# Shaping an antibody Fv against a cyclin-dependent kinases regulatory subunit

The surface covered by this antibody Fv lay on the cyclin-dependent kinases regulatory subunit from Sauria. Its strands offered a largely hydrophobic patch, bordered by loops carrying aromatic, nonpolar and acidic side chains.

Target sequence: MAHKQIYYSDKYDDEEFEYRHVMLPKDIAKLVPKTHLMSESEWRNLGVQQSQGWVHYMIHEPEPHILLFRRPLPKKPEK

Starting design: VH: QVQLVQSGAEVKKPGASVKVSCKASGYSLAGDFINWVRQAPGQGLEWMGDILIASGYTQYDKKFQGRVTMTRDTSISTAYMELSRLRSDDTAVYYCAREDLRIYSGSAFDVWGQGTTVTVSS VL: DIQMTQSPSFLSASVGDRVTITCRASQGISNLLAWYQQKPEKAPKRLIYANKPSNSGVPSRFSGSGSGTEFTLTISSLQPEDFATYYCQQAYSGPRTFGQGTKLEIK

Co-folded model of the target and the binder:
Amino acid sequence: MAHKQIYYSDKYDDEEFEYRHVMLPKDIAKLVPKTHLMSESEWRNLGVQQSQGWVHYMIHEPEPHILLFRRPLPKKPEK
Amino acid sequence: QVQLVQSGAEVKKPGASVKVSCKASGYSLAGDFINWVRQAPGQGLEWMGDILIASGYTQYDKKFQGRVTMTRDTSISTAYMELSRLRSDDTAVYYCAREDLRIYSGSAFDVWGQGTTVTVSS
Amino acid sequence: DIQMTQSPSFLSASVGDRVTITCRASQGISNLLAWYQQKPEKAPKRLIYANKPSNSGVPSRFSGSGSGTEFTLTISSLQPEDFATYYCQQAYSGPRTFGQGTKLEIK
Repeated sequence: MAHKQIYYSDKYDDEEFEYRHVMLPKDIAKLVPKTHLMSESEWRNLGVQQSQGWVHYMIHEPEPHILLFRRPLPKKPEK
Repeated sequence: QVQLVQSGAEVKKPGASVKVSCKASGYSLAGDFINWVRQAPGQGLEWMGDILIASGYTQYDKKFQGRVTMTRDTSISTAYMELSRLRSDDTAVYYCAREDLRIYSGSAFDVWGQGTTVTVSS
Repeated sequence: DIQMTQSPSFLSASVGDRVTITCRASQGISNLLAWYQQKPEKAPKRLIYANKPSNSGVPSRFSGSGSGTEFTLTISSLQPEDFATYYCQQAYSGPRTFGQGTKLEIK
């Protein structure tokens, strides 16, 4: 059962960021560092596949298998 | 401001089920956990479980595993808690409570619904 | 599960008093602890999270301290509206757990 899928939530946003949750299977979740937020290479090495710019911004201690990502929204065009 | 508005009081017989709703007004629940907490008369607070609104992921306390189901309908910003096979010691006020994950790790429960009284009697 | 133990369970005090309530966790929870105030027939209200005021409108007389396993809620000068039941809650582990409560009554 080591092949359960990584689950990607729908995106949601506020005025500055868009957000996404990524839920890891238990076997992969054991590999998540407890001491720091992951760099892009670190979470890609866990098998997370998403576009550039996503930042692992917070650890939710009660449910650490749920990775919390955000990235800045595009700047508004000049007008 | 975020408000959570719960469905009205329920009177049930042992063996029945109850489904309590929790609707957000003034804000979208998409970035939230909704936690369900109950309080029996004269007693303290008891966590039942949570649901992550963006995905529908749930975690239940062992005491309620197998009897509780938490769901949501994102189109109407509403979370639900259903407790089955009710017994008299399930008589309590049931609260929903928001846990906002966008700003602070484990911010605890910053917004609470008004509570839904469920009475289980023969 | 992480057990949370509050003391005292009951406290009688006068307006103007300084009041402290303690909460102990059965294992380390970092600073991931919240304090709630609950008045009769009302939902709990979060006062303090991680030793900081957690909502706008929380009076400055409320403060939290501690980390690891021992935490304190302090009310520096008790007001009439502060007579309520207070609960601590750990936000560290999956099954959240609450202290048993401290009922604060007027003397």

All structures were modelled, and every effect on binding is a prediction rather than a measurement. Numbering runs sequentially along each chain. Binder residues are marked heavy or light, and unmarked residues belong to the target.

## 1. Light S30K and G94I

With light S30K and light G94I, computed binding went up. In CDR-L1, the serine had made no steady contact, whereas the lysine formed a salt bridge with E61. In CDR-L3, isoleucine traded glycine's backbone hydrogen bond to P62 for packing against P62 and E63. Together these gains apparently outweighed losses elsewhere, including the salt bridge from light R96 to E63. This candidate became the current lead.

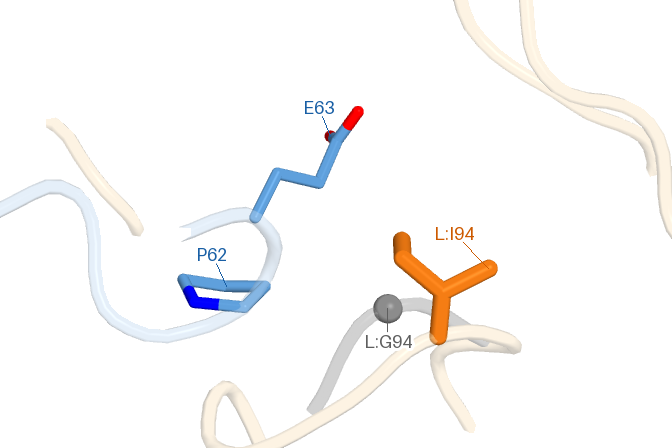
Light G94I beside P62 and E63, with the old side chain gray, the new one orange and target residues blue. In every panel, a dashed line is a polar contact in that particular model; the text counts only contacts that most of the models share.

## 2. Heavy L101V and light L32K

Heavy L101V with light L32K was predicted to bind worse than the current lead and was set aside. The CDR-H3 valine kept leucine's backbone hydrogen bond to target Y57 and its packing against H60 and L68. The CDR-L1 lysine rested against E61 as leucine had, without forming a salt bridge. These unchanged contacts did not explain the decline.

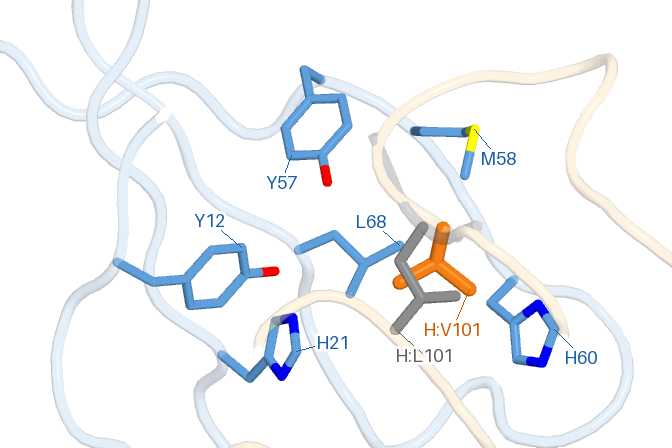
Heavy L101V among target Y57, H60 and L68.

## 3. Heavy L101K and light R96N

Combining heavy L101K and light R96N made predicted binding far weaker, and neither was kept. The leucine had packed against H60 and L68, and the CDR-L3 arginine against P62, but the candidate could not be placed reliably. Burying a charge near L68 may have been costly, although that replacement was not tested alone.

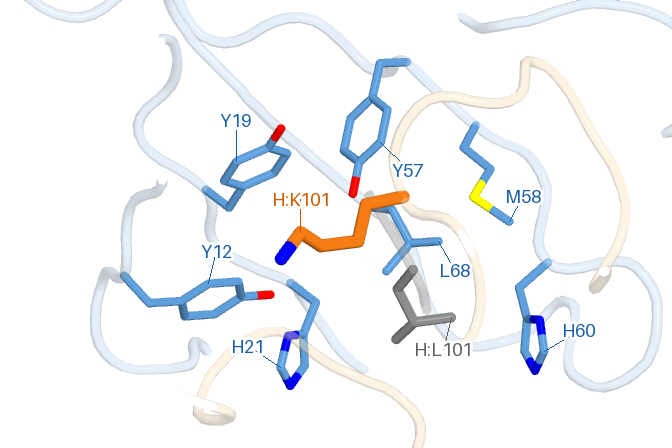
Heavy L101K near M58, H60 and L68.

## 4. Heavy Q59N, E99T and S107L

The heavy-chain trio Q59N, E99T and S107L came out ahead in the prediction and became the current lead. In CDR-H2, asparagine kept glutamine's hydrogen bond to E63 but not its packing. In CDR-H3, the glutamate and serine had only grazed H60. Threonine made no steady contact, while leucine settled against M58, a plausible hydrophobic gain. Hydrogen bonds also appeared from heavy S55 to H21 and from heavy Y57 to E63, although heavy F33 and heavy R102 lost some packing. No single replacement could take the credit.

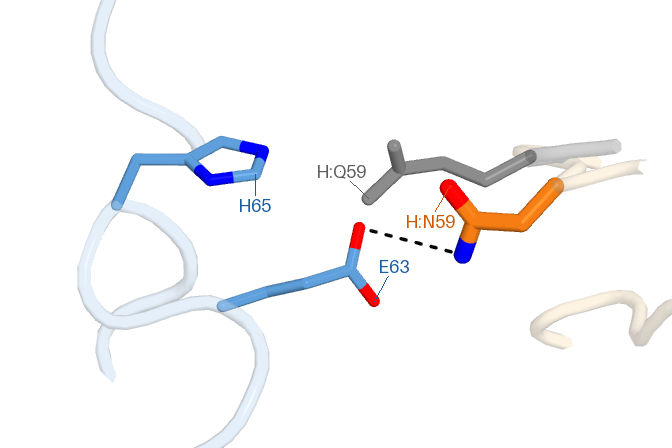
Heavy Q59N beside E63 and H65.

## 5. Heavy Y57N and I103L

Computed binding fell sharply with heavy Y57N and heavy I103L, so the current lead stood. The CDR-H2 tyrosine had spanned M23, E63 and I66 and hydrogen-bonded to E63; asparagine reached only M23. Neighboring contacts with Y12 and H21 also disappeared. Heavy position 103 merely brushed M58 before and after, making the missing ring the likelier cause.

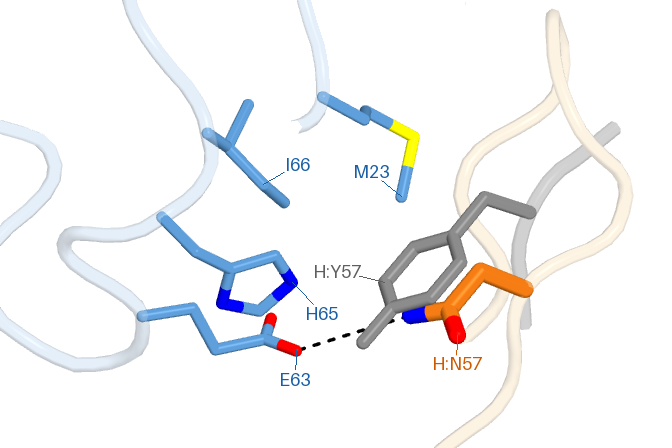
Heavy Y57N facing M23, E63, H65 and I66.

## 6. Heavy N59D, R102P and Y104R

The heavy-chain replacements N59D, R102P and Y104R were predicted to destabilize the complex greatly and were dropped. The asparagine had hydrogen-bonded to E63, the arginine had packed against Y19, and the tyrosine against M58. No dependable binding geometry emerged. Aspartate might have repelled E63, proline might have distorted CDR-H3, and arginine might have suited M58 poorly.

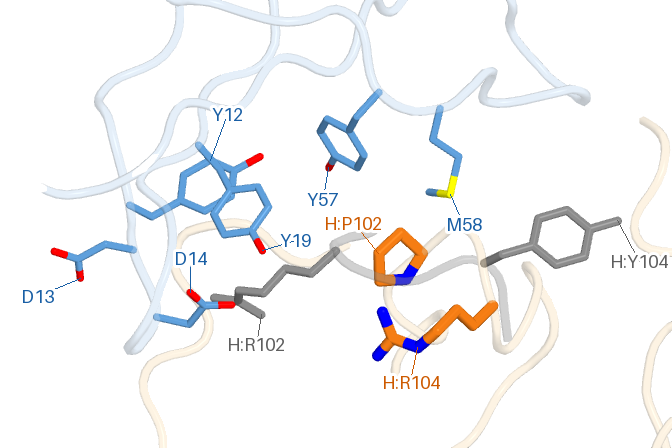
Heavy R102P and Y104R, laid onto the earlier design's pose, near Y12, Y19 and M58.

## 7. Heavy L52Q and I103L

Heavy L52Q with heavy I103L came out far behind in the prediction and was discarded. Heavy L52 in CDR-H2 had lain against H21 and I66, whereas heavy I103 had scarcely reached M58. The new arrangement was too uncertain to interpret, but a polar amide would plausibly fit poorly against nonpolar I66.

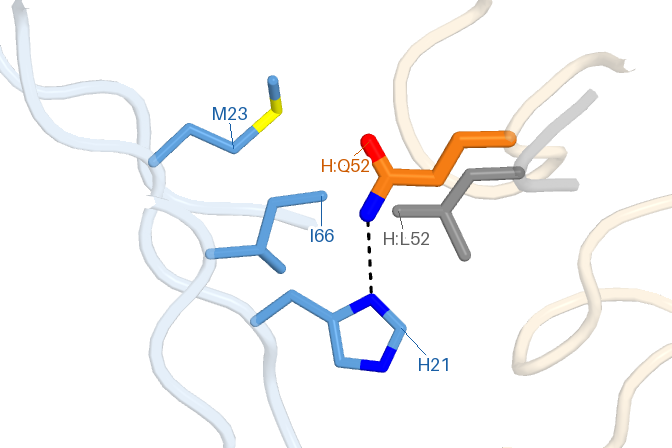
Heavy L52Q beside H21, M23 and I66.

## 8. Heavy G31D and S55T

Predicted binding was much weaker with heavy G31D and heavy S55T, leaving the current lead unchanged. The CDR-H1 glycine had skimmed Y12, while the CDR-H2 serine had fitted against Y7 and H21 and hydrogen-bonded to the latter. The candidate had no trustworthy placement. Either site may have lacked room for a larger residue.

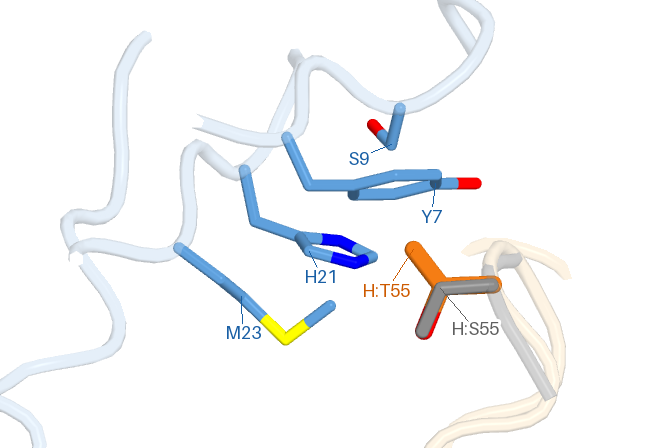
Heavy S55T, laid onto the earlier design's pose, near Y7, S9, H21 and M23.

## 9. Heavy F33Y and light L32A

The candidate carrying heavy F33Y and light L32A was predicted to bind far worse and went no further. The CDR-H1 tyrosine preserved phenylalanine's packing against H60 and added hydrogen bonds to H60 and E63. However, alanine gave up leucine's contact with E61, and heavy Y57 lost its packing against E63. New hydrogen bonds need not repay lost packing or the cost of removing water from polar groups.

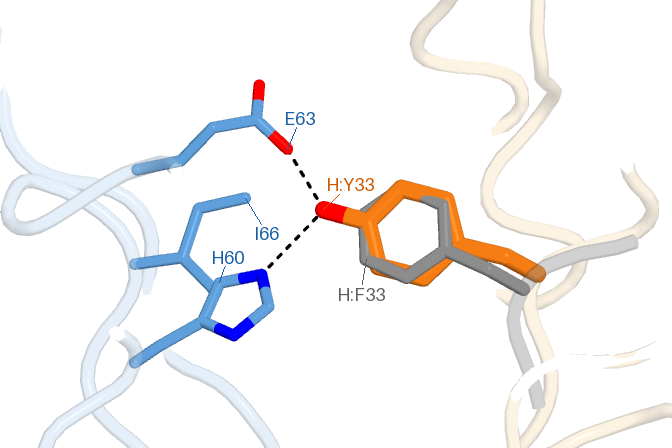
Heavy F33Y with H60, E63 and I66.

## 10. Light L32I and I94V

Light L32I and light I94V lowered computed binding and were not retained. Light position 32 still touched E61, but the shorter valine kept only E63 and released P62. Light K30 also lost packing against E61, while heavy F33 gained contact with I66. A looser fit along the target's acidic loop may explain the result.

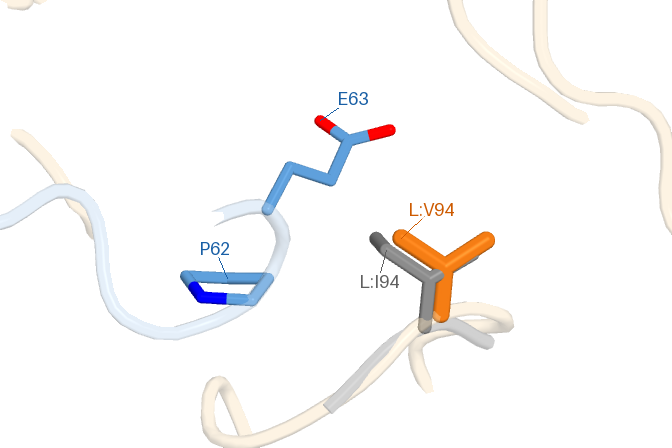
Light I94V next to P62 and E63.

## 11. Heavy A30W and I103Y, light Y92L

Together, heavy A30W, heavy I103Y and light Y92L came out behind in the prediction, and the current lead remained. Tryptophan extended alanine's Y12 contact to D10, while the new tyrosine only grazed D14 and M58. In CDR-L3, leucine lost the old tyrosine's packing against E61, and light K30 lost its packing there too. Extra bulk on the heavy chain apparently did not compensate.

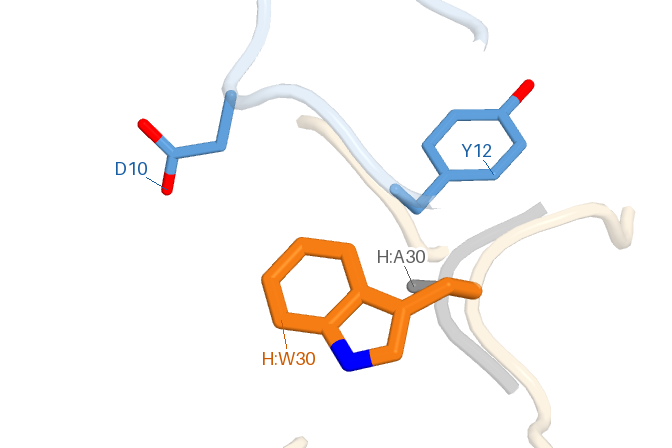
Heavy A30W alongside D10 and Y12.

## 12. Heavy T99E and light I94S

Heavy T99E and light I94S were predicted to stabilize the complex, and both entered the current lead. Where threonine had made no lasting contact, the restored starting glutamate packed against H60 and hydrogen-bonded to it. Serine surrendered isoleucine's packing against P62 and E63, only brushing P62. Heavy F33, heavy Y57 and heavy L101 gained packing, while heavy Y57 and heavy N59 lost hydrogen bonds to E63. Closer engagement of H60 may have outweighed the losses.

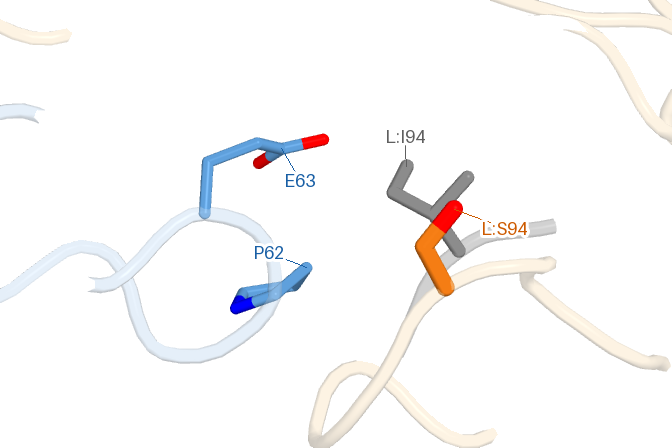
Light I94S beside P62 and E63.

## 13. Heavy F33T and N59G

With heavy F33T and heavy N59G, computed binding dropped steeply, and the pair was rejected. Phenylalanine had covered H60 and E63, and asparagine had lightly touched E63; neither successor held a steady contact. Heavy E99 and light R96 also lost their hydrogen bonds to H60, suggesting that the ring had helped organize this site.

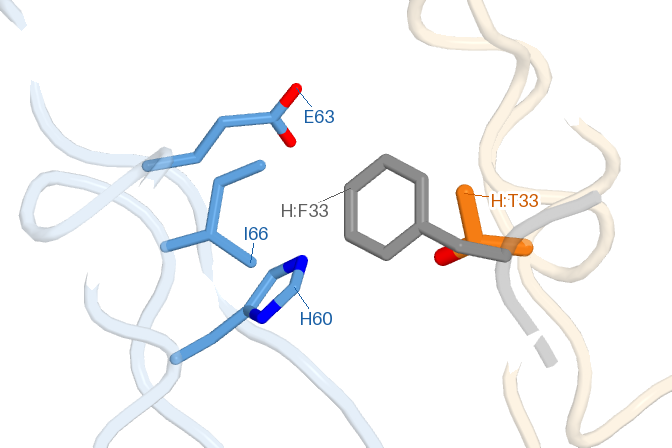
Heavy F33T near H60, E63 and I66.

## 14. Heavy A30T and R102I, light Y92K

Heavy A30T, heavy R102I and light Y92K gave far weaker predicted binding and were not carried forward. Threonine loosened alanine's contact with Y12, isoleucine added Y12 to arginine's Y19 contact, and lysine turned a glancing contact with E61 into a salt bridge. CDR-H3 contacts also shifted: heavy L101 moved from H60 to M58, while heavy Y104 and heavy L107 left M58. That rearrangement may have cost more than the new contacts supplied.

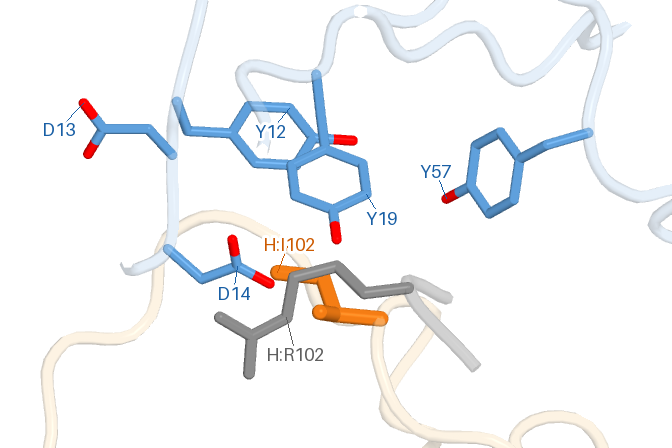
Heavy R102I among Y12, D13, D14 and Y19.

## 15. Heavy A54T and E99S, light K30N

The combination of heavy A54T, heavy E99S and light K30N was predicted to bind much worse and was set aside. Threonine contacted H21 where alanine had met Y12. Serine lost glutamate's hold on H60, and asparagine lost lysine's salt bridge to E61. Heavy S55 and light R96 also lost hydrogen bonds, and new ones to E63 apparently could not make up the difference.

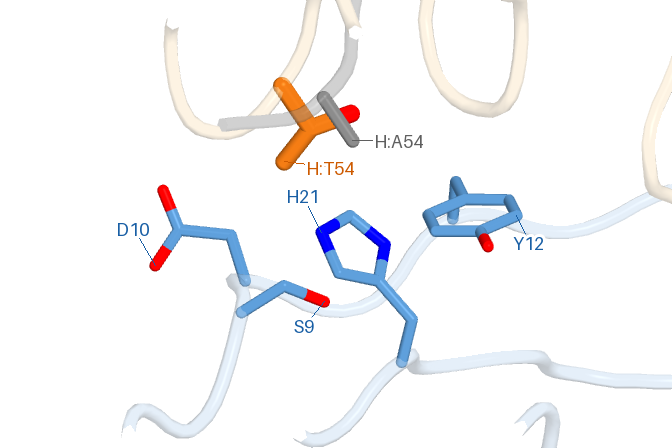
Heavy A54T near S9, D10, Y12 and H21.

## The final design and the target's preferences

Candidate 12 ranked highest, with predicted binding far stronger than that of the starting design. It differed from the start by heavy Q59N, heavy S107L, light S30K and light G94S.

Final design: VH: QVQLVQSGAEVKKPGASVKVSCKASGYSLAGDFINWVRQAPGQGLEWMGDILIASGYTNYDKKFQGRVTMTRDTSISTAYMELSRLRSDDTAVYYCAREDLRIYSGLAFDVWGQGTTVTVSS VL: DIQMTQSPSFLSASVGDRVTITCRASQGIKNLLAWYQQKPEKAPKRLIYANKPSNSGVPSRFSGSGSGTEFTLTISSLQPEDFATYYCQQAYSSPRTFGQGTKLEIK

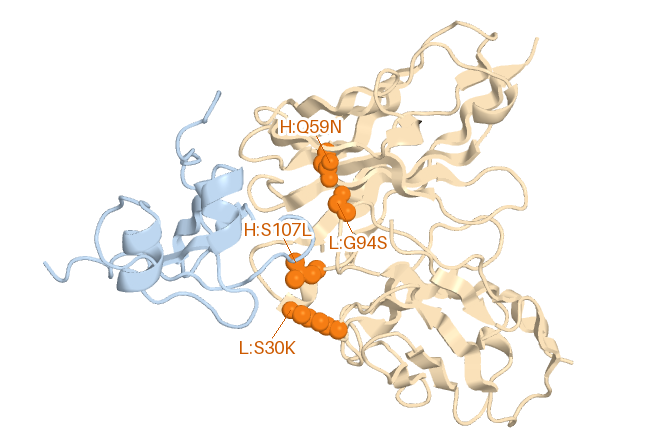
The final complex, with the target pale blue, the binder pale orange and side chains that differ from the start as orange spheres.

Because replacements came in groups, the preferences at individual positions remain inferences. The predictions favored nonpolar and aromatic coverage of the strands: heavy L52 against H21 and I66, heavy Y57 across M23 and I66, and heavy L101 against L68. Heavy Y104 and heavy L107 covered M58, heavy R102 met Y19, and small residues at heavy positions 30, 54 and 55 suited the edge near Y7 and Y12.

Along the acidic loop, the predictions favored surrounding H60 with the ring of heavy F33 and hydrogen bonds from heavy E99 and light R96. For E61, they favored a positive charge at light position 30 and leucine at light position 32. They disfavored combinations that removed the heavy-chain aromatic rings, made the contacting leucines polar or charged, or enlarged the small edge residues, even when a new hydrogen bond or salt bridge appeared.